User: The target is a FimD/PapC C-terminal domain-containing protein from Gammaproteobacteria, possibly just one domain of it: MKFETDQRRPFQLRAQRADGAPLPFGAEVKDENDRSVGFVGQASVLYLRAEQPPTALTVQLRDGRCHIAKPTLALDASPGVCR

The starting binder is a nanobody: QVQLVESGGGPVEAGGSLRLSCAASGRTDSLYAMAWFRQAPGKEREFLSVLFWAFNITSIADSVKGRFTMSRDPAKITVYLQMNGLKPEDTAVYYCAATPRGRYAAVDDDDEVDDWGQGTQVTVSS

The predicted pose of the binder on its target:
Amino acid sequence: MKFETDQRRPFQLRAQRADGAPLPFGAEVKDENDRSVGFVGQASVLYLRAEQPPTALTVQLRDGRCHIAKPTLALDASPGVCR
Amino acid sequence: QVQLVESGGGPVEAGGSLRLSCAASGRTDSLYAMAWFRQAPGKEREFLSVLFWAFNITSIADSVKGRFTMSRDPAKITVYLQMNGLKPEDTAVYYCAATPRGRYAAVDDDDEVDDWGQGTQVTVSS
């Protein structure tokens, strides 16, 4: 008998819009395969749960989307820029 | 669409506690977030807390942090708001809100909410 386990790993990063503004609190974050992998938390910190490190992120905005290419998934790195 | 039914409101003395419930039904398979808001008479609707459904992670507004907590029962597709240390200024209609995946830019913006409950009155006497 096999037991299913949650294989999602936690990742976090700071991110901002191209003009330096914070991303909207609670916005949905998707990976390169359009799968929901997290959300924008307070202080524009992205909280992610994924089986593998995402190689790109998309943030859902009120009037569209923005993209973070090749994110560094660490809080102490320079903020990811969502374009 | 998601139908939301709040319950558990009512009168309570200052310093007391209440637990609000919000049961979701209908198209719940694409649920992204559920949230609590309140609106006191003559004031704008105020965001209180959100639970991100797929992640079971909550965030609580600073104004009620330490007094209010949010939780869920996934089997009943229900969220709860535990309110402790209630004050007369907590008197308001409390609303449950739901947002589907793929739509929401900000969960604390009541203009972006897709589905609202009817609200439940909380009245805190001094």

Where do they meet?

Reply: All structures and binding outcomes here come from computer prediction, not measurement. Numbering is sequential along each chain, not by an antibody scheme.

The site spans target strands carrying Gly26 to Glu28 and Val37 to Val40, with loop residues Arg8, Phe25 and Arg62 nearby. The binder's framework, CDR2 and CDR3 surround target Phe25, while CDR2 also covers target Phe39. CDR1 touches target Glu28, and CDR3 reaches target Arg62.

User: What's the binding outcome of Phe55Asp/Ala105Ile?

Reply: A large predicted reduction from the starting design, which remains the running best. Originally, Phe55 in CDR2 lies against target Val37, Gly38, Phe39 and Arg49, while Ala105 in CDR3 hydrogen-bonds backbone to backbone with target Ala27. The mutant has no reliable placement. Putting charge on a partly greasy patch or crowding CDR3 could be responsible.

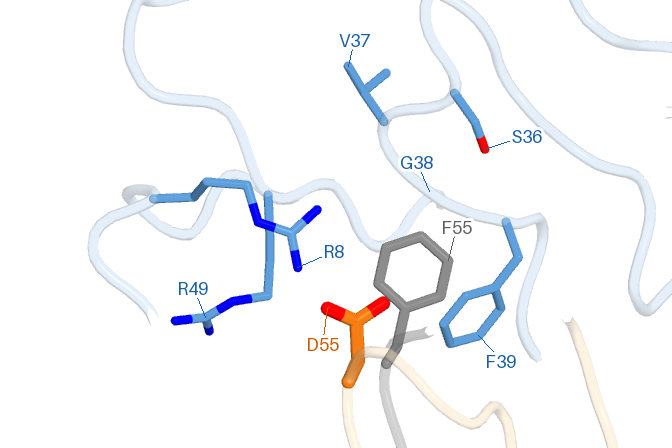
Phe55Asp near target Val37, Phe39 and Arg49, with the old side chain gray, the new one orange and target residues blue. Dashes in these pictures mark polar contacts in a single prediction; a bond that most other predictions lack is treated as absent in the text.

User: Would you expect Tyr32Asn/Gly102Ala to help this binder engage the target?

Reply: No, it should hinder engagement severely. Tyr32 in CDR1 rests on target Glu28 and hydrogen-bonds to the backbone there and at Gly26. The backbone of Gly102 in CDR3 also bonds to target Glu28. The mutant's position is too uncertain to read contacts, but asparagine offers less packing surface, and alanine may restrict a turn that glycine allows.

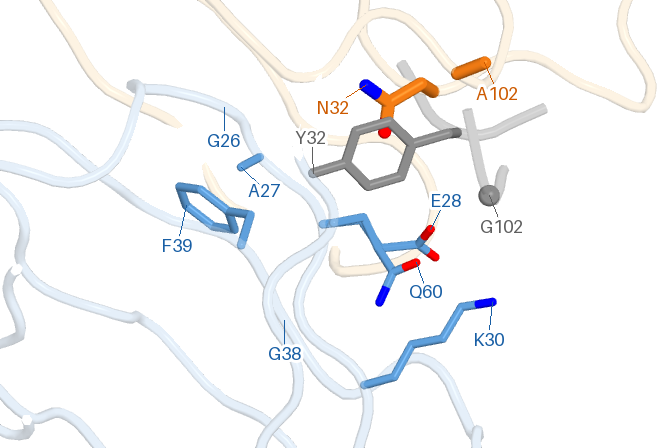
Tyr32Asn/Gly102Ala beside target Gly26, Ala27 and Glu28.

User: If the Ala54Lys/Arg101Leu mutant were made, would it lose grip on the target?

Reply: No, its predicted grip stays about the same, and the running best is unchanged. Lys54 in CDR2 keeps alanine's backbone hydrogen bond to target Arg8 and adds one to the backbone of target Ser36. Position 101 in CDR3 only grazes the target either way. Binder Val107 loses its backbone bond to target Phe25, perhaps offsetting the addition.

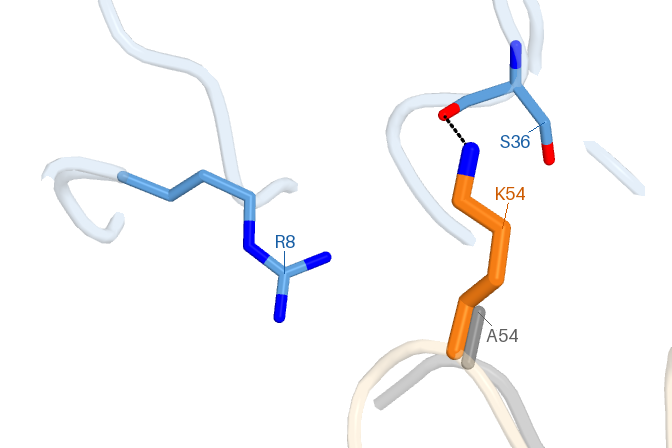
Ala54Lys with target Arg8 and Ser36.

User: Should Phe55Leu/Ser59Asp be considered a gain-of-binding mutant?

Reply: No, it is predicted to lose binding heavily, and no dependable complex emerges. Leucine keeps binder position 55 hydrophobic but lacks the flat ring. Ser59 in CDR2 originally touches target Phe25 and hydrogen-bonds to target Gln42, so aspartate may put a charge in an awkward, sheltered spot. Either edit could be the cause.

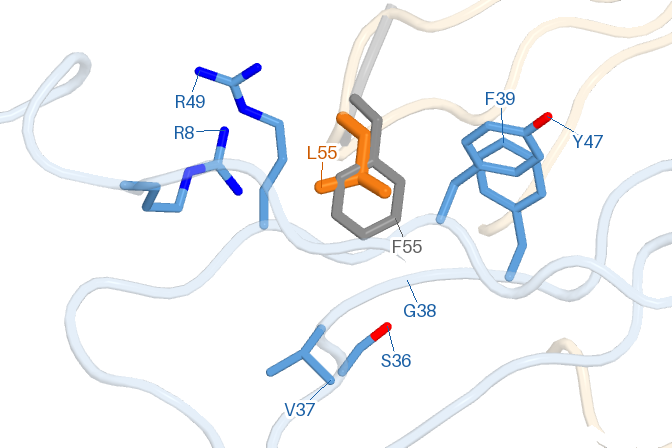
Phe55Leu facing target Val37, Gly38, Phe39 and Arg49.

User: Is Ile57His/Glu112Asp harmful or helpful?

Reply: Helpful, the prediction says, and it becomes the running best. In CDR2, Ile57 touches target Phe39, whereas His57 also reaches target Tyr47, plausibly because a ring suits those aromatic neighbours. In CDR3, the shorter Asp112 keeps the salt bridge to target Arg62 without glutamate's packing. Binder Tyr104 gains contact with target Pro24, though Val107 loses its backbone bond to target Phe25. The edits' separate contributions are unknown.

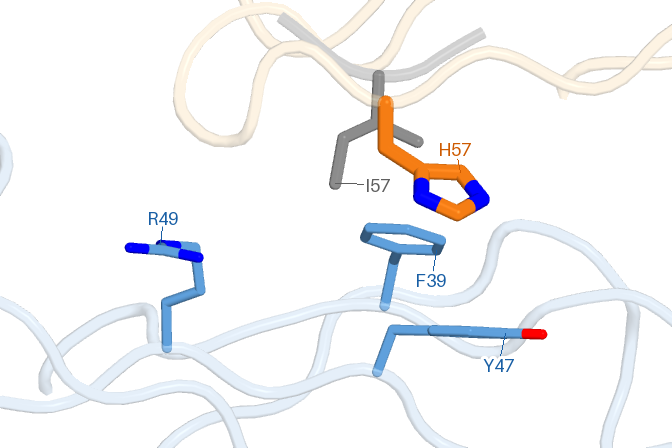
Ile57His beside target Phe39 and Tyr47.

User: What does Tyr32Phe/Ala54Arg/Arg101Gly do to binding?

Reply: It brings a predicted improvement, and all three edits carry forward. Phe32 still rests on target Glu28 despite giving up tyrosine's hydrogen bond to target Gly26, suggesting the hydroxyl is dispensable. Arg54 keeps the backbone bond to target Arg8 and adds a salt bridge with target Glu28. Position 101 remains marginal, while binder Asp109 now pairs with target Arg62. Better charge matching may explain the gain.

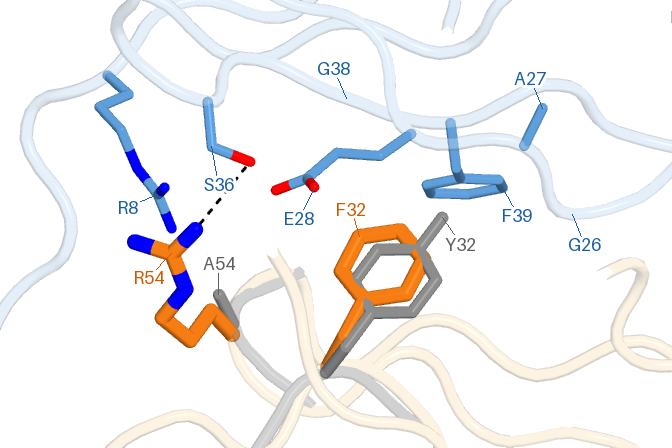
Tyr32Phe/Ala54Arg near target Arg8, Gly26 and Glu28.

User: Would Val50Thr/Phe55Met/Asp108Gly help the binder engage?

Reply: No, it should engage far less well than the running best. Val50 in CDR2 and Asp108 in CDR3 both press against target Phe25; threonine adds polarity there and glycine removes a side chain. Methionine also replaces the ring covering target Val37 to Phe39. The mutant cannot be placed with confidence, possibly because both patches are disturbed at once.

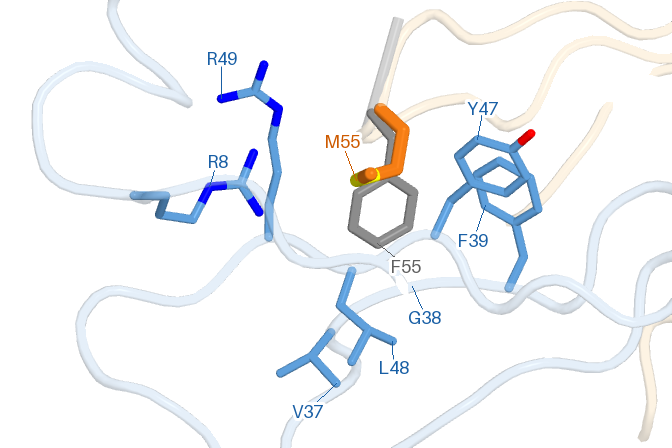
Phe55Met near target Arg8, Val37, Phe39 and Arg49.

User: Would the Ala33Ser/Thr99His mutant lose its grip?

Reply: No, its grip is predicted to tighten, making it the running best. Neither position 33 in CDR1 nor 99 in CDR3 touches the target consistently, before or after. Binder Phe32 gains packing on target Phe39, while binder Ser59 loses its hydrogen bond to target Gln42. The contacts don't clearly explain the gain; an indirect effect on loop shape is possible.

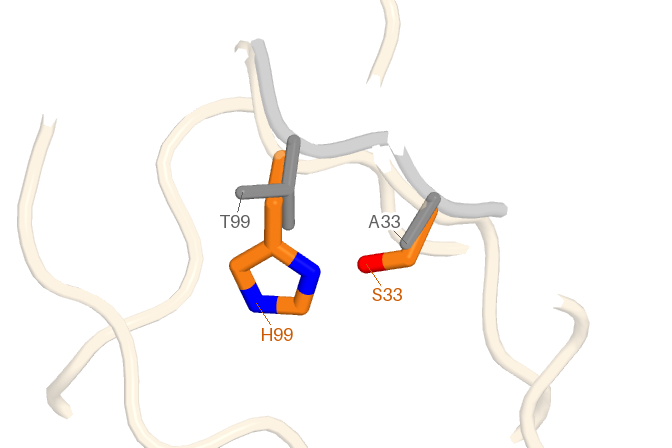
Ala33Ser/Thr99His, with no target residue close enough to draw.

User: Does Phe32Met/Val107Thr/Asp112Val count as a gain of binding?

Reply: No, predicted binding falls sharply. Met32 still touches target Glu28 and Phe39. Thr107 in CDR3 retains the backbone bond to target Phe25 but not valine's packing on Phe25 and Gly26, and uncharged Val112 cannot form the salt bridge with target Arg62. Binder Leu31 and Trp53 pick up target Phe3, and Arg54 switches from target Arg8 to Asp6, evidently without compensating.

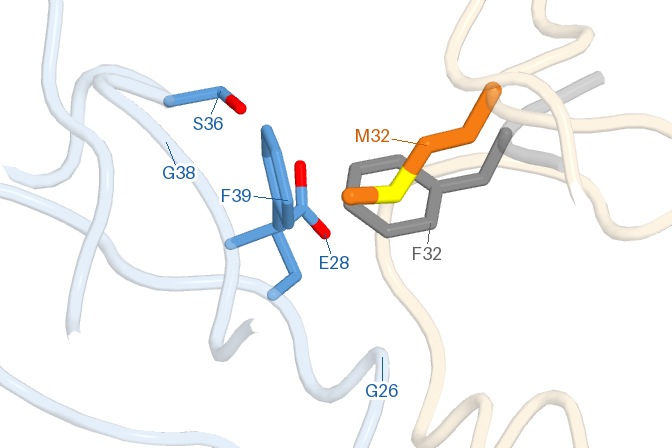
Phe32Met beside target Glu28 and Phe39.

User: Is Arg54Ser/His99Asn/Tyr104Trp helpful or harmful?

Reply: Harmful, according to the prediction. Ser54 preserves the backbone bond to target Arg8, and position 99 still has no lasting contact. Tyr104 in CDR3 nestles among target Pro24, Gln60, Leu61 and Arg62, but tryptophan only brushes the last two. The larger ring may fit poorly, although the other edits could contribute.

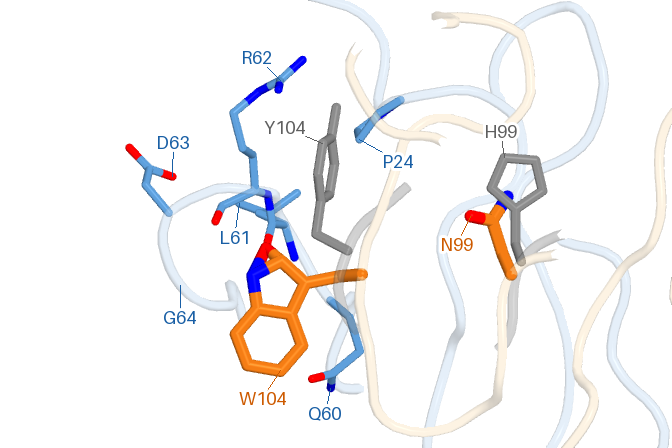
Tyr104Trp/His99Asn with target Pro24, Gln60, Leu61 and Arg62.

User: What's the outcome for Val50Leu/Tyr104Trp?

Reply: A large reduction in predicted binding. Leu50 touches target Phe25 as valine does, while Trp104 holds only target Arg62 from tyrosine's set of partners. Binder Arg54 also loses its bond to target Arg8. Tryptophan again appears to seat badly, and the extra bulk at 50 might shift the binder.

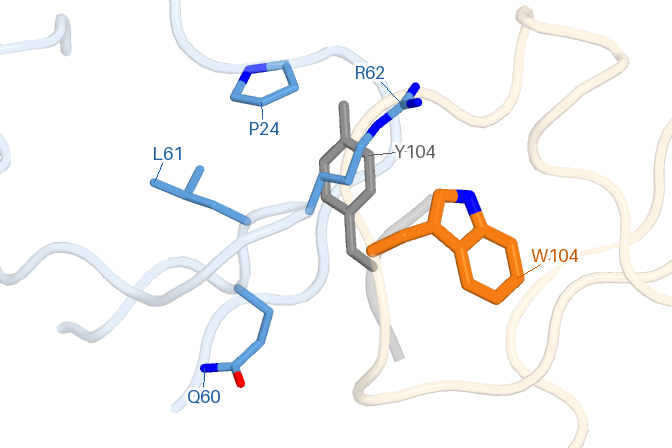
Tyr104Trp near target Pro24, Leu61 and Arg62.

User: Would you expect His57Phe/Tyr104Asp/Asp108Tyr to help?

Reply: No, I'd expect it to hinder engagement greatly. Phe57 keeps histidine's contacts with target Phe39 and Tyr47, and Tyr108 still meets target Phe25. Asp104, however, makes no sustained contact, even with positively charged target Arg62 nearby. Binder Val107 also loses its backbone bond to target Phe25 and its packing on Gly26. Charge seems a poor substitute for the ring at 104.

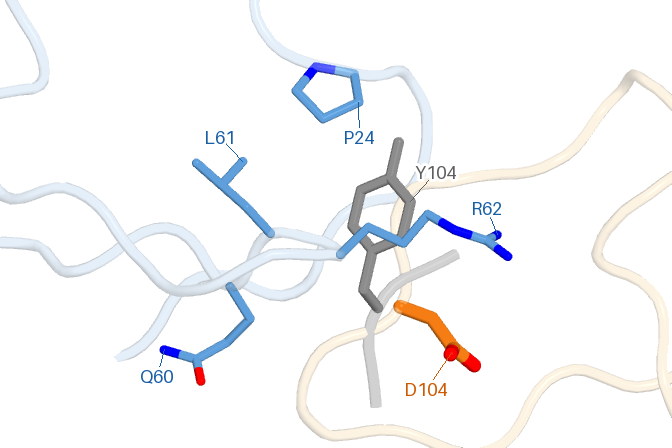
Tyr104Asp by target Gln60, Leu61 and Arg62.

User: If Tyr104Ser/Asp108Leu were made, would it lose grip?

Reply: Yes, its modelled grip loosens. Ser104 just skims target Gln60 and Leu61, probably being too short to fill tyrosine's space. Leu108 takes over aspartate's contact with target Phe25, but neighbouring binder Val107 stops packing there, so the greasier side chain brings no evident benefit.

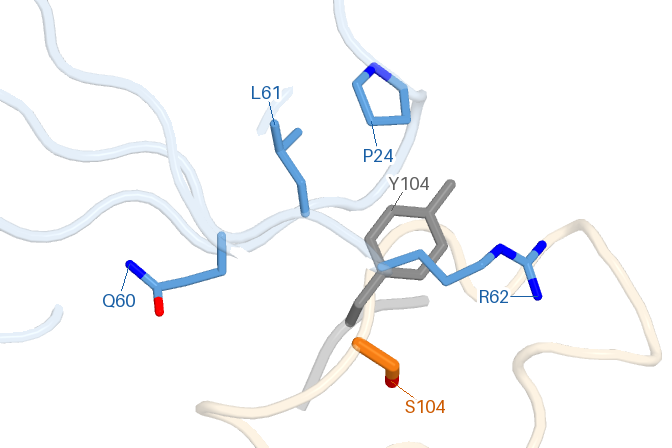
Tyr104Ser opposite target Pro24, Gln60 and Leu61.

User: Should Phe55Gln/Val107Phe be considered a gain-of-binding mutant?

Reply: No, it shows a large predicted loss. Gln55 keeps target Phe39 and Arg49 but lets go of Val37 and Gly38. Phe107 retains valine's contacts, yet binder Asp108 leaves target Phe25 and Tyr104 leaves target Gln60, perhaps displaced by the added bulk. A new hydrogen bond from binder Arg54 to the backbone of target Ser36 doesn't rescue it.

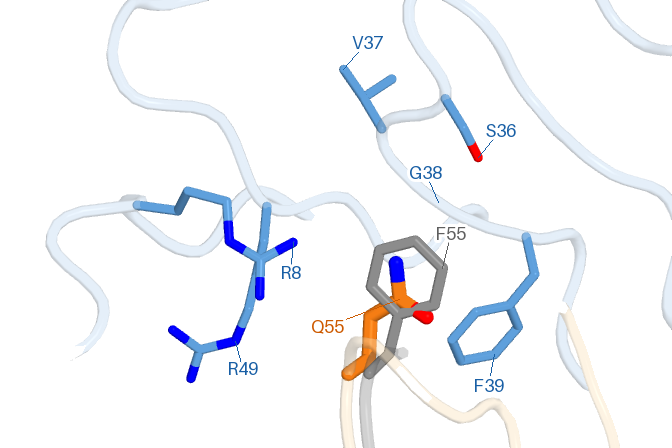
Phe55Gln against target Val37, Gly38, Phe39 and Arg49.

User: Is Phe55Tyr/Tyr104Pro/Asp112Glu harmful or helpful?

Reply: Harmful, as modelled. Tyr55 preserves most of phenylalanine's packing and hydrogen-bonds to the backbone of target Gly38, trading target Val37 for Asp6. Binder Arg54 also moves to target Asp6, leaving Arg8. Pro104 touches only target Leu61. Glu112 maintains its salt bridge to target Arg62, but binder Asp109 loses its own. Thinner CDR3 contact may outweigh anything the hydroxyl adds.

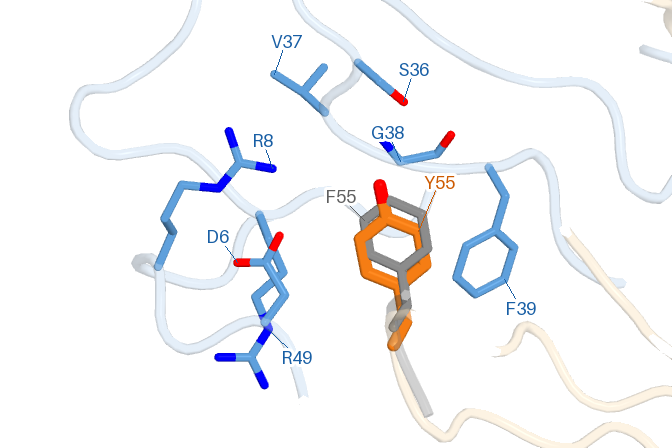
Phe55Tyr with target Asp6, Gly38, Phe39 and Arg49.

User: What's the binding outcome of Gly101Ala/Tyr104Glu?

Reply: A steep predicted reduction. Ala101, like glycine, hardly meets target Glu28. Glu104 exchanges tyrosine's packing for glancing contact with target Ala27, Glu28 and Gln60, and binder Asp109 loses its salt bridge to target Arg62. Removing the ring is a likely cause, and an acid near target Glu28 may add repulsion.

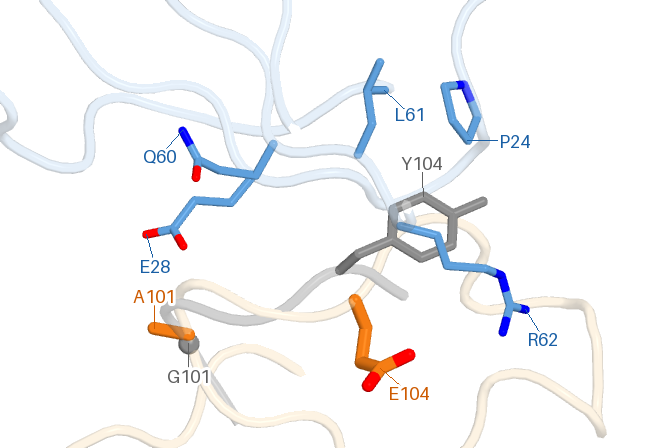
Tyr104Glu/Gly101Ala near target Glu28, Gln60 and Arg62.

User: Would Ala105Glu/Asp112Ser help the binder engage?

Reply: No, it should hinder engagement. In the running best, Ala105 lies lightly against target Phe25 to Ala27; Glu105 only grazes target Arg62. Ser112 loses aspartate's salt bridge to that arginine, as does binder Asp109, and Tyr104 slips off target Pro24. An acid at 105 apparently cannot stand in for one at 112.

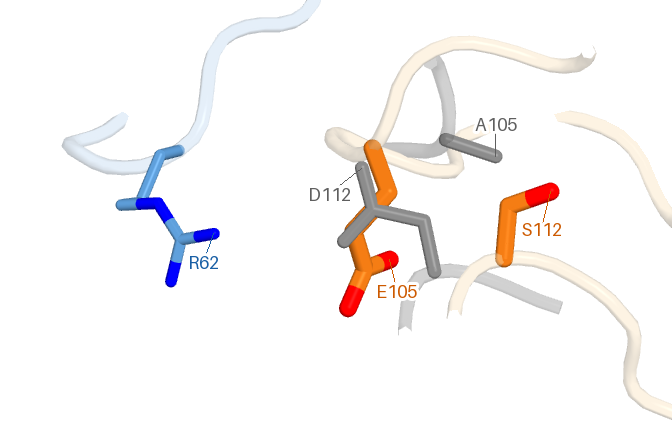
Ala105Glu/Asp112Ser beside target Arg62.

User: Which design comes out best overall?

Reply: The one combining Tyr32Phe/Ala33Ser/Ala54Arg/Ile57His/Thr99His/Arg101Gly/Glu112Asp. It is predicted to bind far better than the start, with a confidently modelled interface.

Its sequence is: QVQLVESGGGPVEAGGSLRLSCAASGRTDSLFSMAWFRQAPGKEREFLSVLFWRFNHTSIADSVKGRFTMSRDPAKITVYLQMNGLKPEDTAVYYCAAHPGGRYAAVDDDDDVDDWGQGTQVTVSS

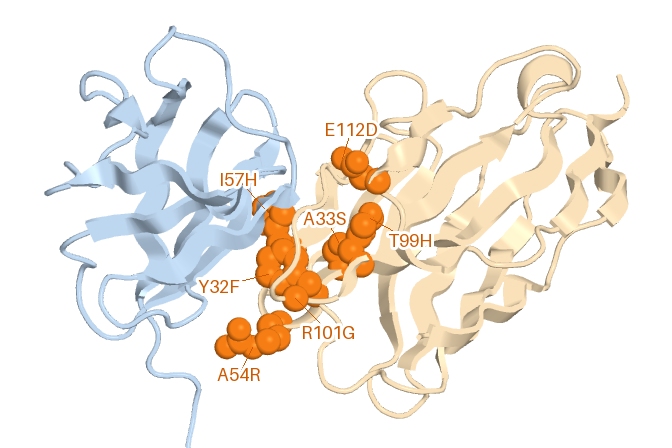
The final complex, with the target pale blue, the binder pale orange and side chains that differ from the start as orange spheres.

User: What does this target want from a binder?

Reply: The predictions favor aromatic packing supported by backbone hydrogen bonds and acids around target Arg62. Because edits come in groups, each preference is an inference.

Over target Phe39, they favor binder Phe32, Phe52, Phe55 and His57. Around target Phe25, they favor binder Phe47, Ser59 and Asp108 with compact, hydrophobic Val50 and Val107. Binder Tyr104 suits the niche between target Pro24 and Gln60 to Arg62, with Asp109 and Asp112 balancing the arginine's charge.

Binder positions 54, 102 and 107 supply backbone bonds to target Arg8, Glu28 and Phe25, respectively. Arg54's salt bridge does not persist in the final model, so its charge is less clearly needed. Ser33, His99 and Gly101 are worth retaining, though their roles are unexplained.

The predictions argue against replacing Phe55 or Tyr104, since every mutant doing so fares worse, even with another aromatic. They also disfavor removing the ring at 32 or the acid at 112, enlarging 102 or 105, and adding bulk or polarity at 50 or 107.